The target was an alpha/beta fold hydrolase from Streptomyces viridochromogenes: MRRMVDAAVSIGGLIDTVFSPEAAARLRFGMPGIFGNSLRLDAEPSLAELQAAMAAFSLRTQGLLDDWGSDPVPLLYVNGDQDQHVPADDSRPLESRPNTVVRLVPNATHCAMQKAQEIVPWSLQWLRDQLA

The starting design was a 64-residue minibinder: MRKAIFEAEGLRIELYDDGTLTFFLQLEPDHIVEPSVDFDDPDDQEKIAELTAAYFEKLEKEEQ

Predicted starting complex, target first:
């Protein structure tokens, strides 16, 4: 059983994506971006193991998009609205999630990198406030 | 102990309710740096800014 978290920030993360076997074959274990691929798979996972691990980190697969209850874990999602990897509307399902803030940064690309000096400190402070 | 997660491509940060921050920063495909700092310590705020800048400098290079 994984340790529960009490608040989360996802920057540039995948919301409603399930990797195909071909996409999973190109995925390097240990790369963050989808809930921080924290399964720590051993060095040579099979394609099936890798695909299953990545599916487990999709927000849709984790049930974060469907059955939230009345007081779900606070979530802040940030990305640039010009991201070519994760479309701006990929975060639309989060608009109805309680305790959730979605910030799509205008004229920024993946992970809102053009505004990183502002976004990361702000996001960490947001997390700190959730834990207070 | 309460725990929060910050997740971005190549950077994961775990924040604990005692103020402890642990970074999991991937500088190269096979090199992850795992420093730990105190979010509530003003002296460590400069370290947090330095680690953050290193990450986004790397990310910006990769976009080019």
């Amino acid at each position: 059983m994984r340790r529960m978290v009490d608040a989360a920030v996802s920057i540039g993360g995948l919301i409603d994506t399930v990797f195909s076997p071909e996409a999973a074959a190109r995925l390097r274990f240990g790369m963050p971006g989808i809930f921080g691929n924290s399964l720590r798979l051993d060095a040579e996972p099979s394609l099936a193991e890798l695909q299953a691990a990545m599916a487990a980190f999709s927000l849709r697969t984790q049930g974060l998009l469907d059955d939230w209850g009345s007081d779900p874990v606070p979530l802040l999602y940030v990305n640039g609205d010009q991201d070519q990897h994760v479309p701006a509307d990929d975060s639309r399902p989060l608009e109805s999630r309680p305790n959730t803030v979605v910030r799509l940064v205008p004229n920024a690309t993946h992970c809102a990198m053009q505004k990183a000096q502002e976004i990361v400190p702000w996001s960490l402070q947001w997390l700190r406030d959730q834990l207070a | 102990m309460r725990k929060a997660i910050f997740e971005a491509e190549g950077l994961r940060i775990e924040l604990y309710d005692d103020g402890t921050l642990t970074f999991f920063l991937q500088l190269e495909p096979d090199h992850i740096v795992e420093p730990s700092v105190d979010f509530d310590d003003p002296d460590d705020q400069e370290k947090i800014a330095e680690l953050t800048a290193a990450y986004f400098e790397k990310l910006e290079k990769e976009e080019q």

The site combined an exposed strand with a neighbouring helix. The binder's first strand paired with the target's backbone around A7, V9 and I11, while other binder side chains covered the target's helical V120, L124, L127, R128 and L131. The binder's own helix reached the target's C111 and M113. All structures and binding effects here were computed from modelled interfaces, not measured.

Trial 1 made R2F+E60F in the binder. R2 had hydrogen-bonded to the backbone of the target's Q130 and L131, and E60 had grazed its M113. The pair was predicted to be very harmful. No reliable binding arrangement emerged, perhaps partly because phenylalanine cannot supply arginine's hydrogen bonds.

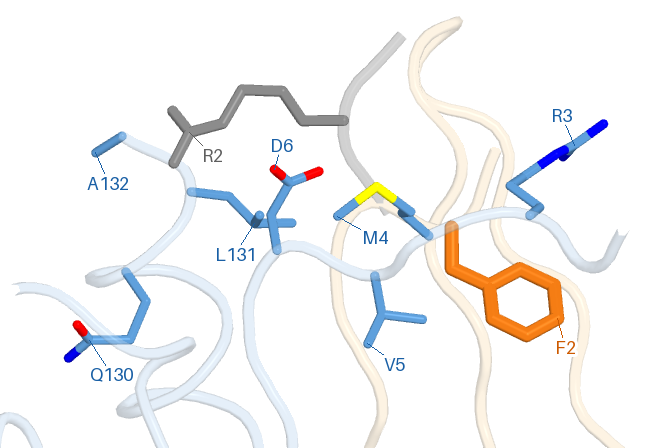
R2F on the earlier design's pose near target D6, Q130 and L131, with the old side chain gray, the new one orange and target residues blue. Only one of the repeated predictions is pictured each time, with dashes for its possible hydrogen bonds; only those that persist from model to model count as bonds in the text.

Trial 2 tried I5K+D40N. I5 had rested against the target's V5, and D40 had formed a salt bridge with its R128. The prediction was of severe harm. The binder shifted, K5 kept only the backbone pairing, and N40 made a neutral hydrogen bond to R128. Losing either the nonpolar contact or the charge pair could have been costly.

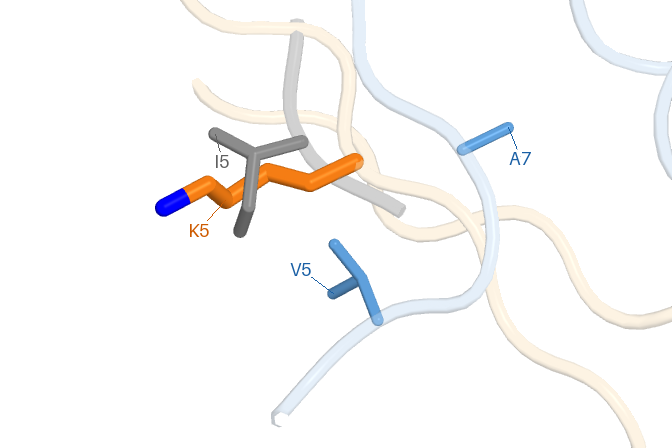
I5K beside target V5 and A7.

In trial 3, G19Q+P29Q replaced a glycine that skimmed the target's R128 and a proline with no lasting contact. This was predicted to be strongly harmful. Q29 merely brushed the target's N37, and the binder's R2 lost its bond to Q130. Contacts explained little; glycine and proline may have supported the binder's shape.

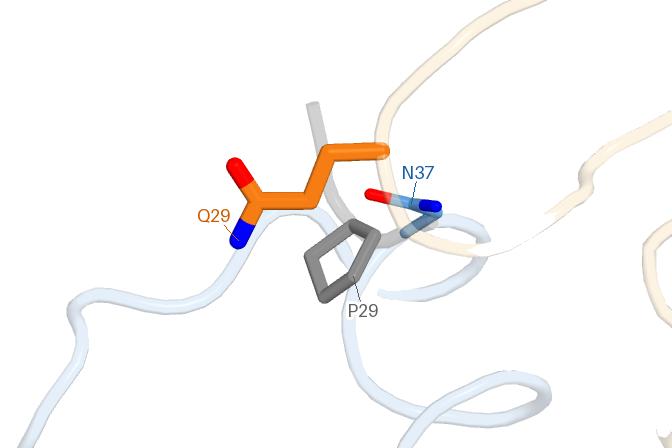
P29Q near target N37, with the old binder laid onto the new pose.

Trial 4 introduced R2W+A8W, changing the arginine bonded to the target's Q130 and L131 and an alanine just reaching its I11. Great harm was predicted, and the complex could not be modelled with confidence. Tryptophan may have disrupted the former bonds or crowded the paired strands.

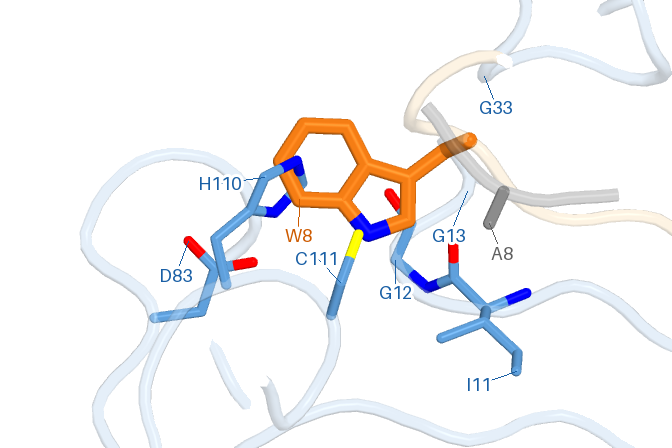
A8W on the earlier design's pose near target I11, H110 and C111.

Trial 5 combined E28G+A53E+E60K. Of the old residues, only E60 had reached the target, lightly, at M113. The set was predicted to be helpful and became the running best. K60 lay against M113 and E53 grazed the target's Q117, while the binder's E9, F24 and Q26 gained contacts with target M31, N37 and I34, respectively. Lysine's long carbon chain plausibly suited methionine, though no replacement was tested alone.

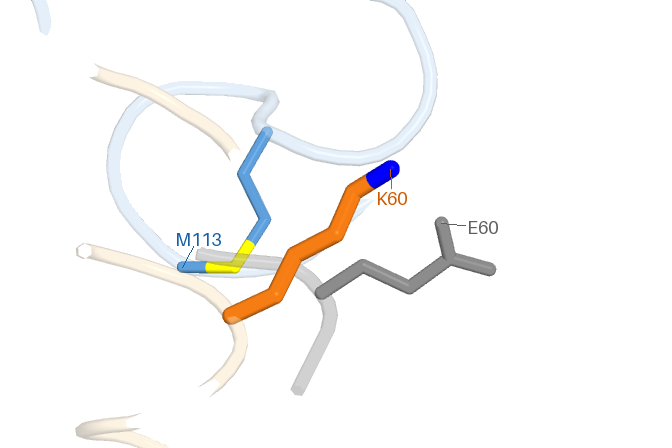
E60K beside target M113.

Trial 6 tested F6Y+E7A+G19R. F6 had sat among the target's V9, I11, V120, S123 and L124, E7 had paired through its backbone, and G19 had skimmed R128. These replacements were predicted to be harmful. A7 in the binder preserved the pairing, and R19 found no partner. Y6 hydrogen-bonded to S123 but lost V120, suggesting that a hydroxyl fitted this mostly nonpolar patch poorly.

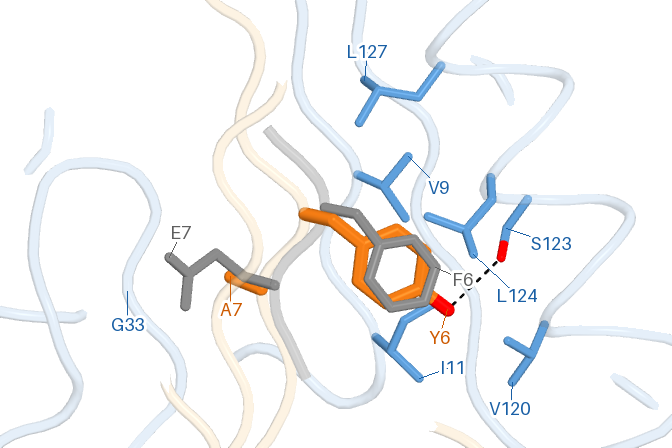
F6Y+E7A with target V9, I11, V120, S123 and L124.

In trial 7, I5V+T52V altered the residues touching the target's V5 and V120, respectively. The change was predicted to be harmless, without gain, and was not kept. Both valines retained those contacts, and the first also reached the target's A8. Similar branched shapes probably explained the tolerance.

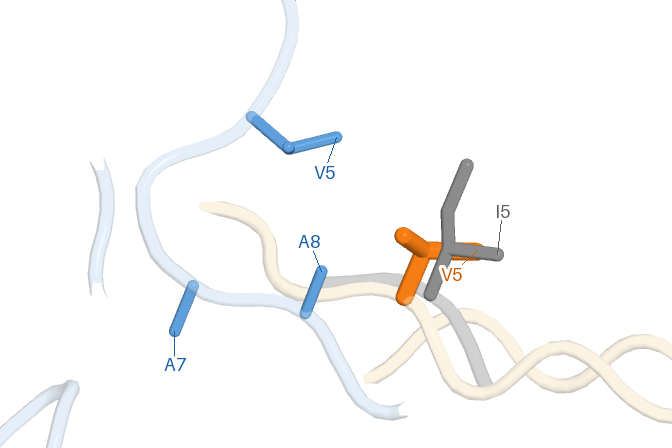
I5V beside target V5, A7 and A8.

Trial 8 made F24Q+L59M+K60L. F24 had contacted the target's N37, L59 its C111 and M113, and K60 its M113. The combination was predicted to be highly harmful. Q24 lost its contact, M59 traded C111 for I34, and L60 added Q114. Removing the aromatic ring or the C111 contact may have outweighed those additions.

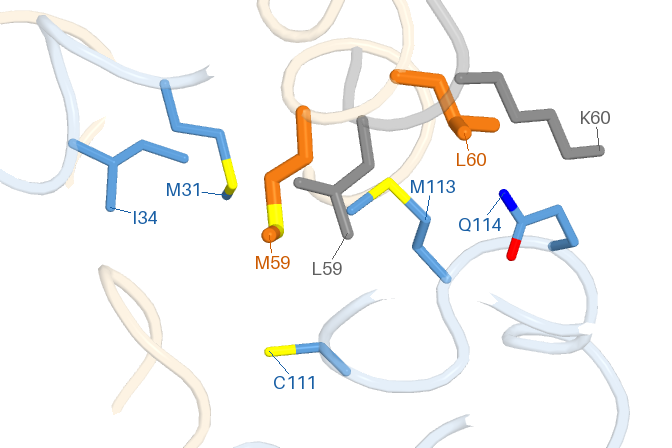
L59M+K60L among target I34, C111, M113 and Q114.

Trial 9 brought I5A+E9Q+G10K. I5 had touched the target's V5, E9 its M31 and H110, and G10, faintly, its I34 and S38. The predicted effect was harmful. K10 reached the target's F29 and G30, and Q9 kept a hydrogen bond to H110 but lost M31. A5 retained only backbone pairing, probably being too short to cover the target's valine.

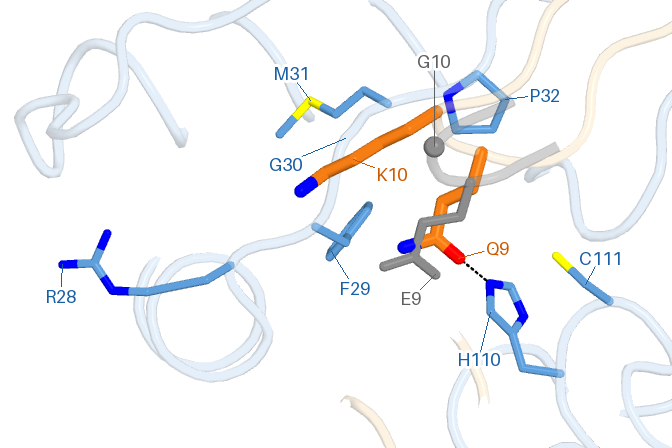
E9Q+G10K near target F29, G30, M31 and H110.

Trial 10 used L21V+F24V+F56W. L21 had brushed the target's L124, F24 had met N37, and F56 had covered M113, A116 and V120. This too was predicted to be harmful. Neither valine held a contact, and W56 gained no new partners. Shortening side chains on the binder's sheet may have loosened both its core and the interface.

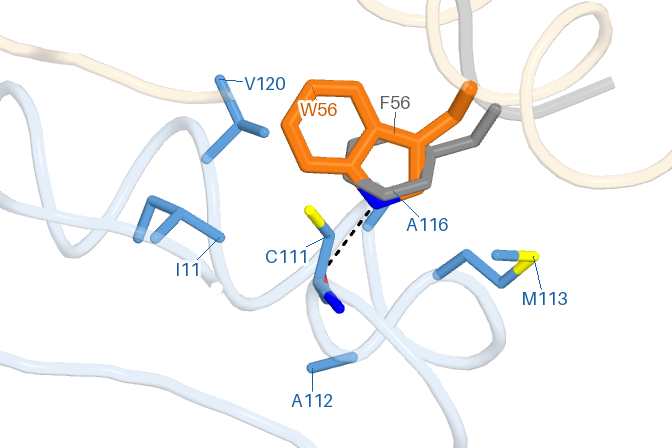
F56W against target M113, A116 and V120.

In trial 11, L11N+L21T+L59N replaced leucines that had, respectively, stayed clear of the target, skimmed its L124, and contacted its C111 and M113. Serious harm was predicted, with no dependable placement of the binder. Polar replacements could have weakened the fold as well as the contact with M113.

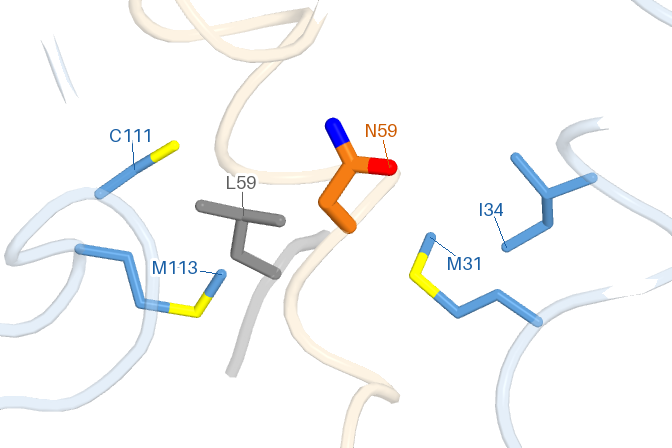
L59N near target I34, C111 and M113.

Trial 12 paired F24Q+D40R, at the contact with the target's N37 and the salt bridge to its R128. It was predicted to be very harmful. Q24 only grazed the target's R40. The binder's new arginine found no partner, and its neighbour F39 lost target L124 and Q125, consistent with repulsion from R128.

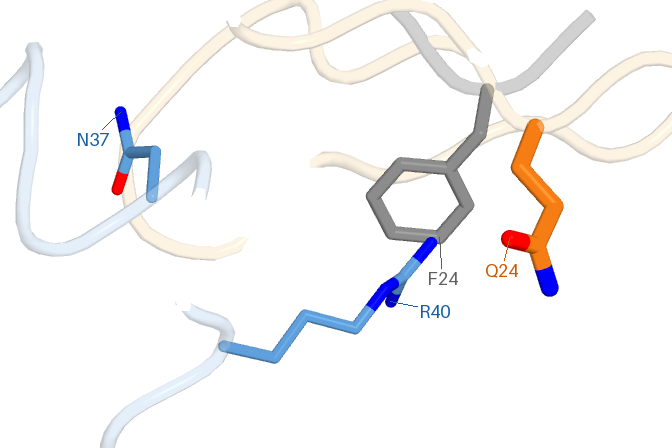
F24Q near target N37 and R40.

Trial 13 made A4E+F39A. A4 had nestled against the target's A7, L127 and L131, and F39 against L124, Q125 and R128. The pair was predicted to be severely harmful, and modelling yielded no trustworthy complex. A charge in a nonpolar recess and the loss of a large ring were both plausible causes.

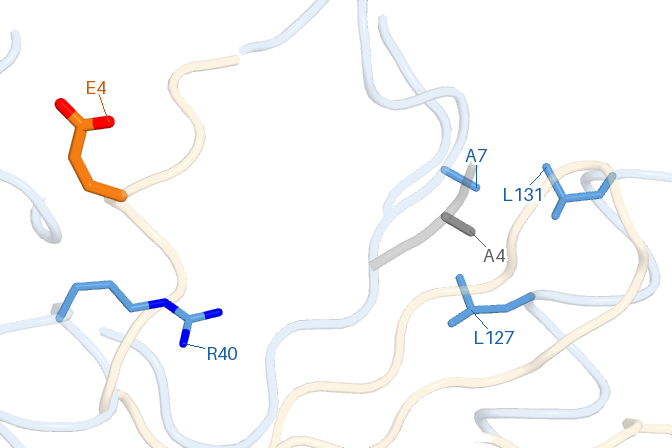
A4E on the earlier design's pose near target A7, L127 and L131.

Trial 14 tried G10A+T52V. G10 had lightly touched the target's I34 and S38, and T52 had met V120. The prediction was strongly harmful. V52 kept its contact, while A10 brushed target G33, I34 and N37. Since T52V had been tolerated in trial 7, suspicion fell on G10A; the loop may have needed glycine's backbone freedom.

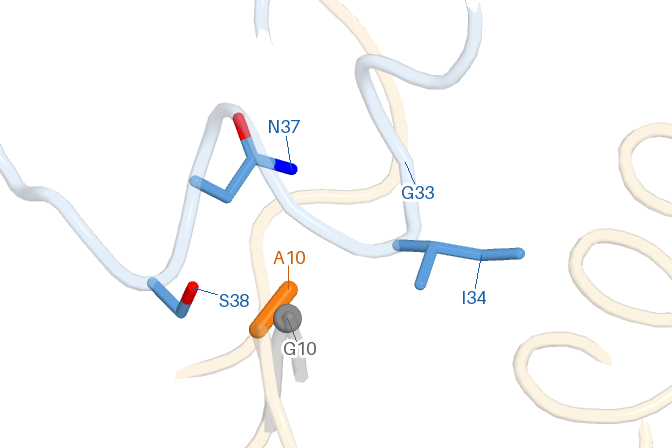
G10A near target G33, I34, N37 and S38.

Trial 15 combined A8V+D40Q+I48W. The binder's A8 had rested on target I11, D40 had paired with R128, and I48 had skimmed L124. Major harm was predicted, and the binder's position became uncertain. Added bulk or the missing salt bridge could have been responsible.

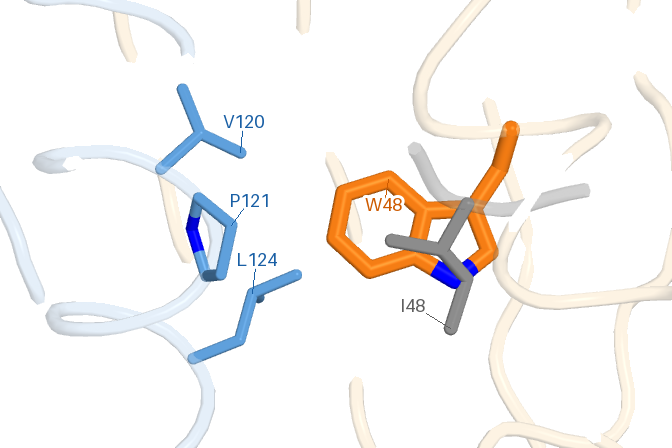
I48W near target V120, P121 and L124.

Trial 16 introduced F6L+D17E. F6 had filled the patch between the target's strand and helix, and D17 had touched L131 and made a backbone hydrogen bond to R128. The pair was predicted to be helpful and became the running best. L6 kept target V9, I11 and L124 but gave up V120 and S123, while E17 only grazed its partners. The thinner contacts did not explain the gain, though leucine may have fitted with less strain.

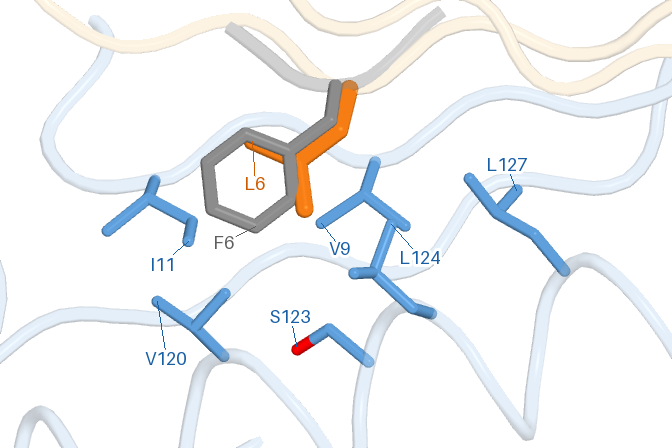
F6L among target V9, I11, V120, S123 and L124.

In trial 17, I5V+E63L changed the residue against the target's V5 and A8 and a glutamate against its M113. These replacements were predicted to be helpful and were carried forward. The new valine preserved its contacts, L63 settled against target H85 and H110, and the binder's T52 gained Q117. I5V had been tolerated without gain in trial 7, so leucine covering the histidine rings seemed the likelier contributor.

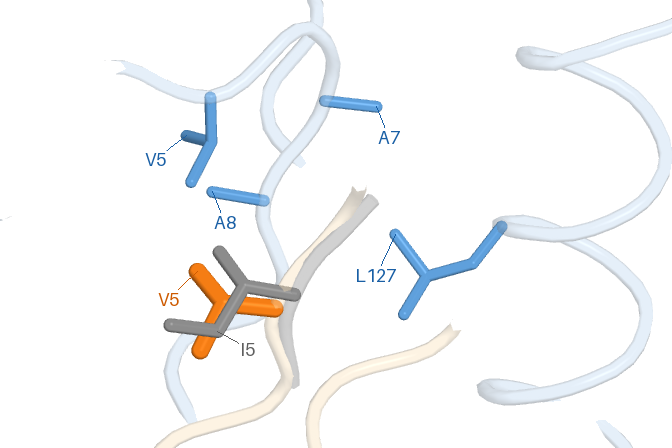
I5V beside target V5, A7, A8 and L127.

Trial 18 tested T52V+E53A. T52 had contacted the target's A116, Q117 and V120, and E53 had brushed Q117. The result was predicted to be harmless but no improvement, so the running best stood. V52 kept only V120 and A53 lost contact, suggesting that the surrendered contacts mattered little.

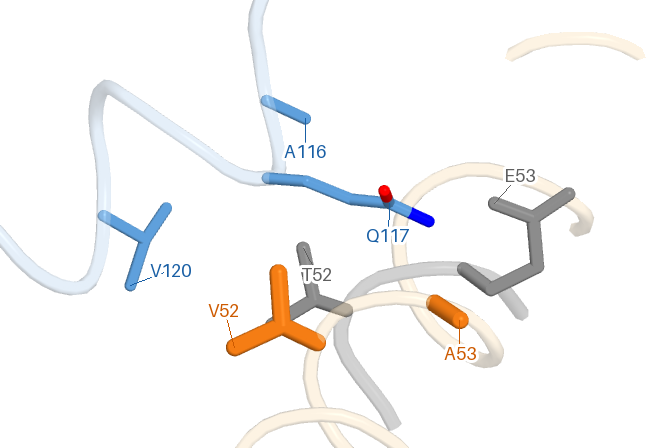
T52V+E53A near target A116, Q117 and V120.

The overall best came from trial 17 and carried I5V+F6L+D17E+E28G+A53E+E60K+E63L. It was predicted to bind far better than the start, with a confidently modelled interface.

Its sequence was: MRKAVLEAEGLRIELYEDGTLTFFLQLGPDHIVEPSVDFDDPDDQEKIAELTEAYFEKLKKELQ

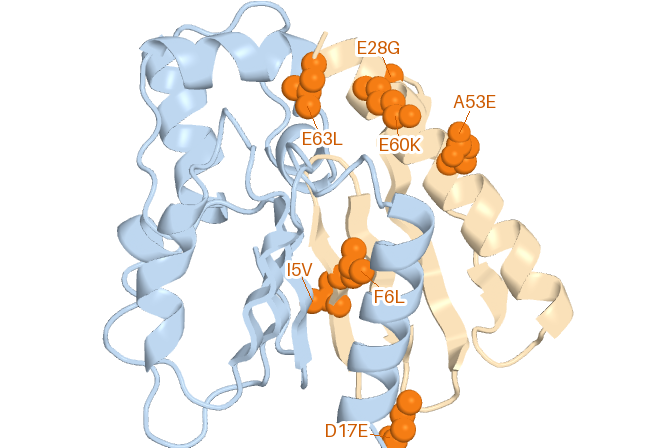
The final complex, with the target pale blue, the binder pale orange and side chains that differ from the start as orange spheres.

Because replacements came in groups, the preferences at individual positions remained inferences. The predictions favored a binder strand paired with the target's D6 to I11, with small alanines at binder positions 4 and 8, valine or isoleucine at 5, and leucine at 6. Along the target's helix, they favored nonpolar I13, L15, L21 and F39 in the binder, with R2 bonding to the helix end and an acidic D40 facing target R128.

On the binder's helix, they favored threonine or valine at 52 against target V120, F56 and L59 against C111 and M113, K60 against M113, and L63 against H85 and H110. They disfavored variants that put aromatic rings at binder position 2, charge at 4 or 5, or extra bulk at 8, as well as those that removed the charge pair at 40, the rings at 24 and 39, or the glycines at 10 and 19.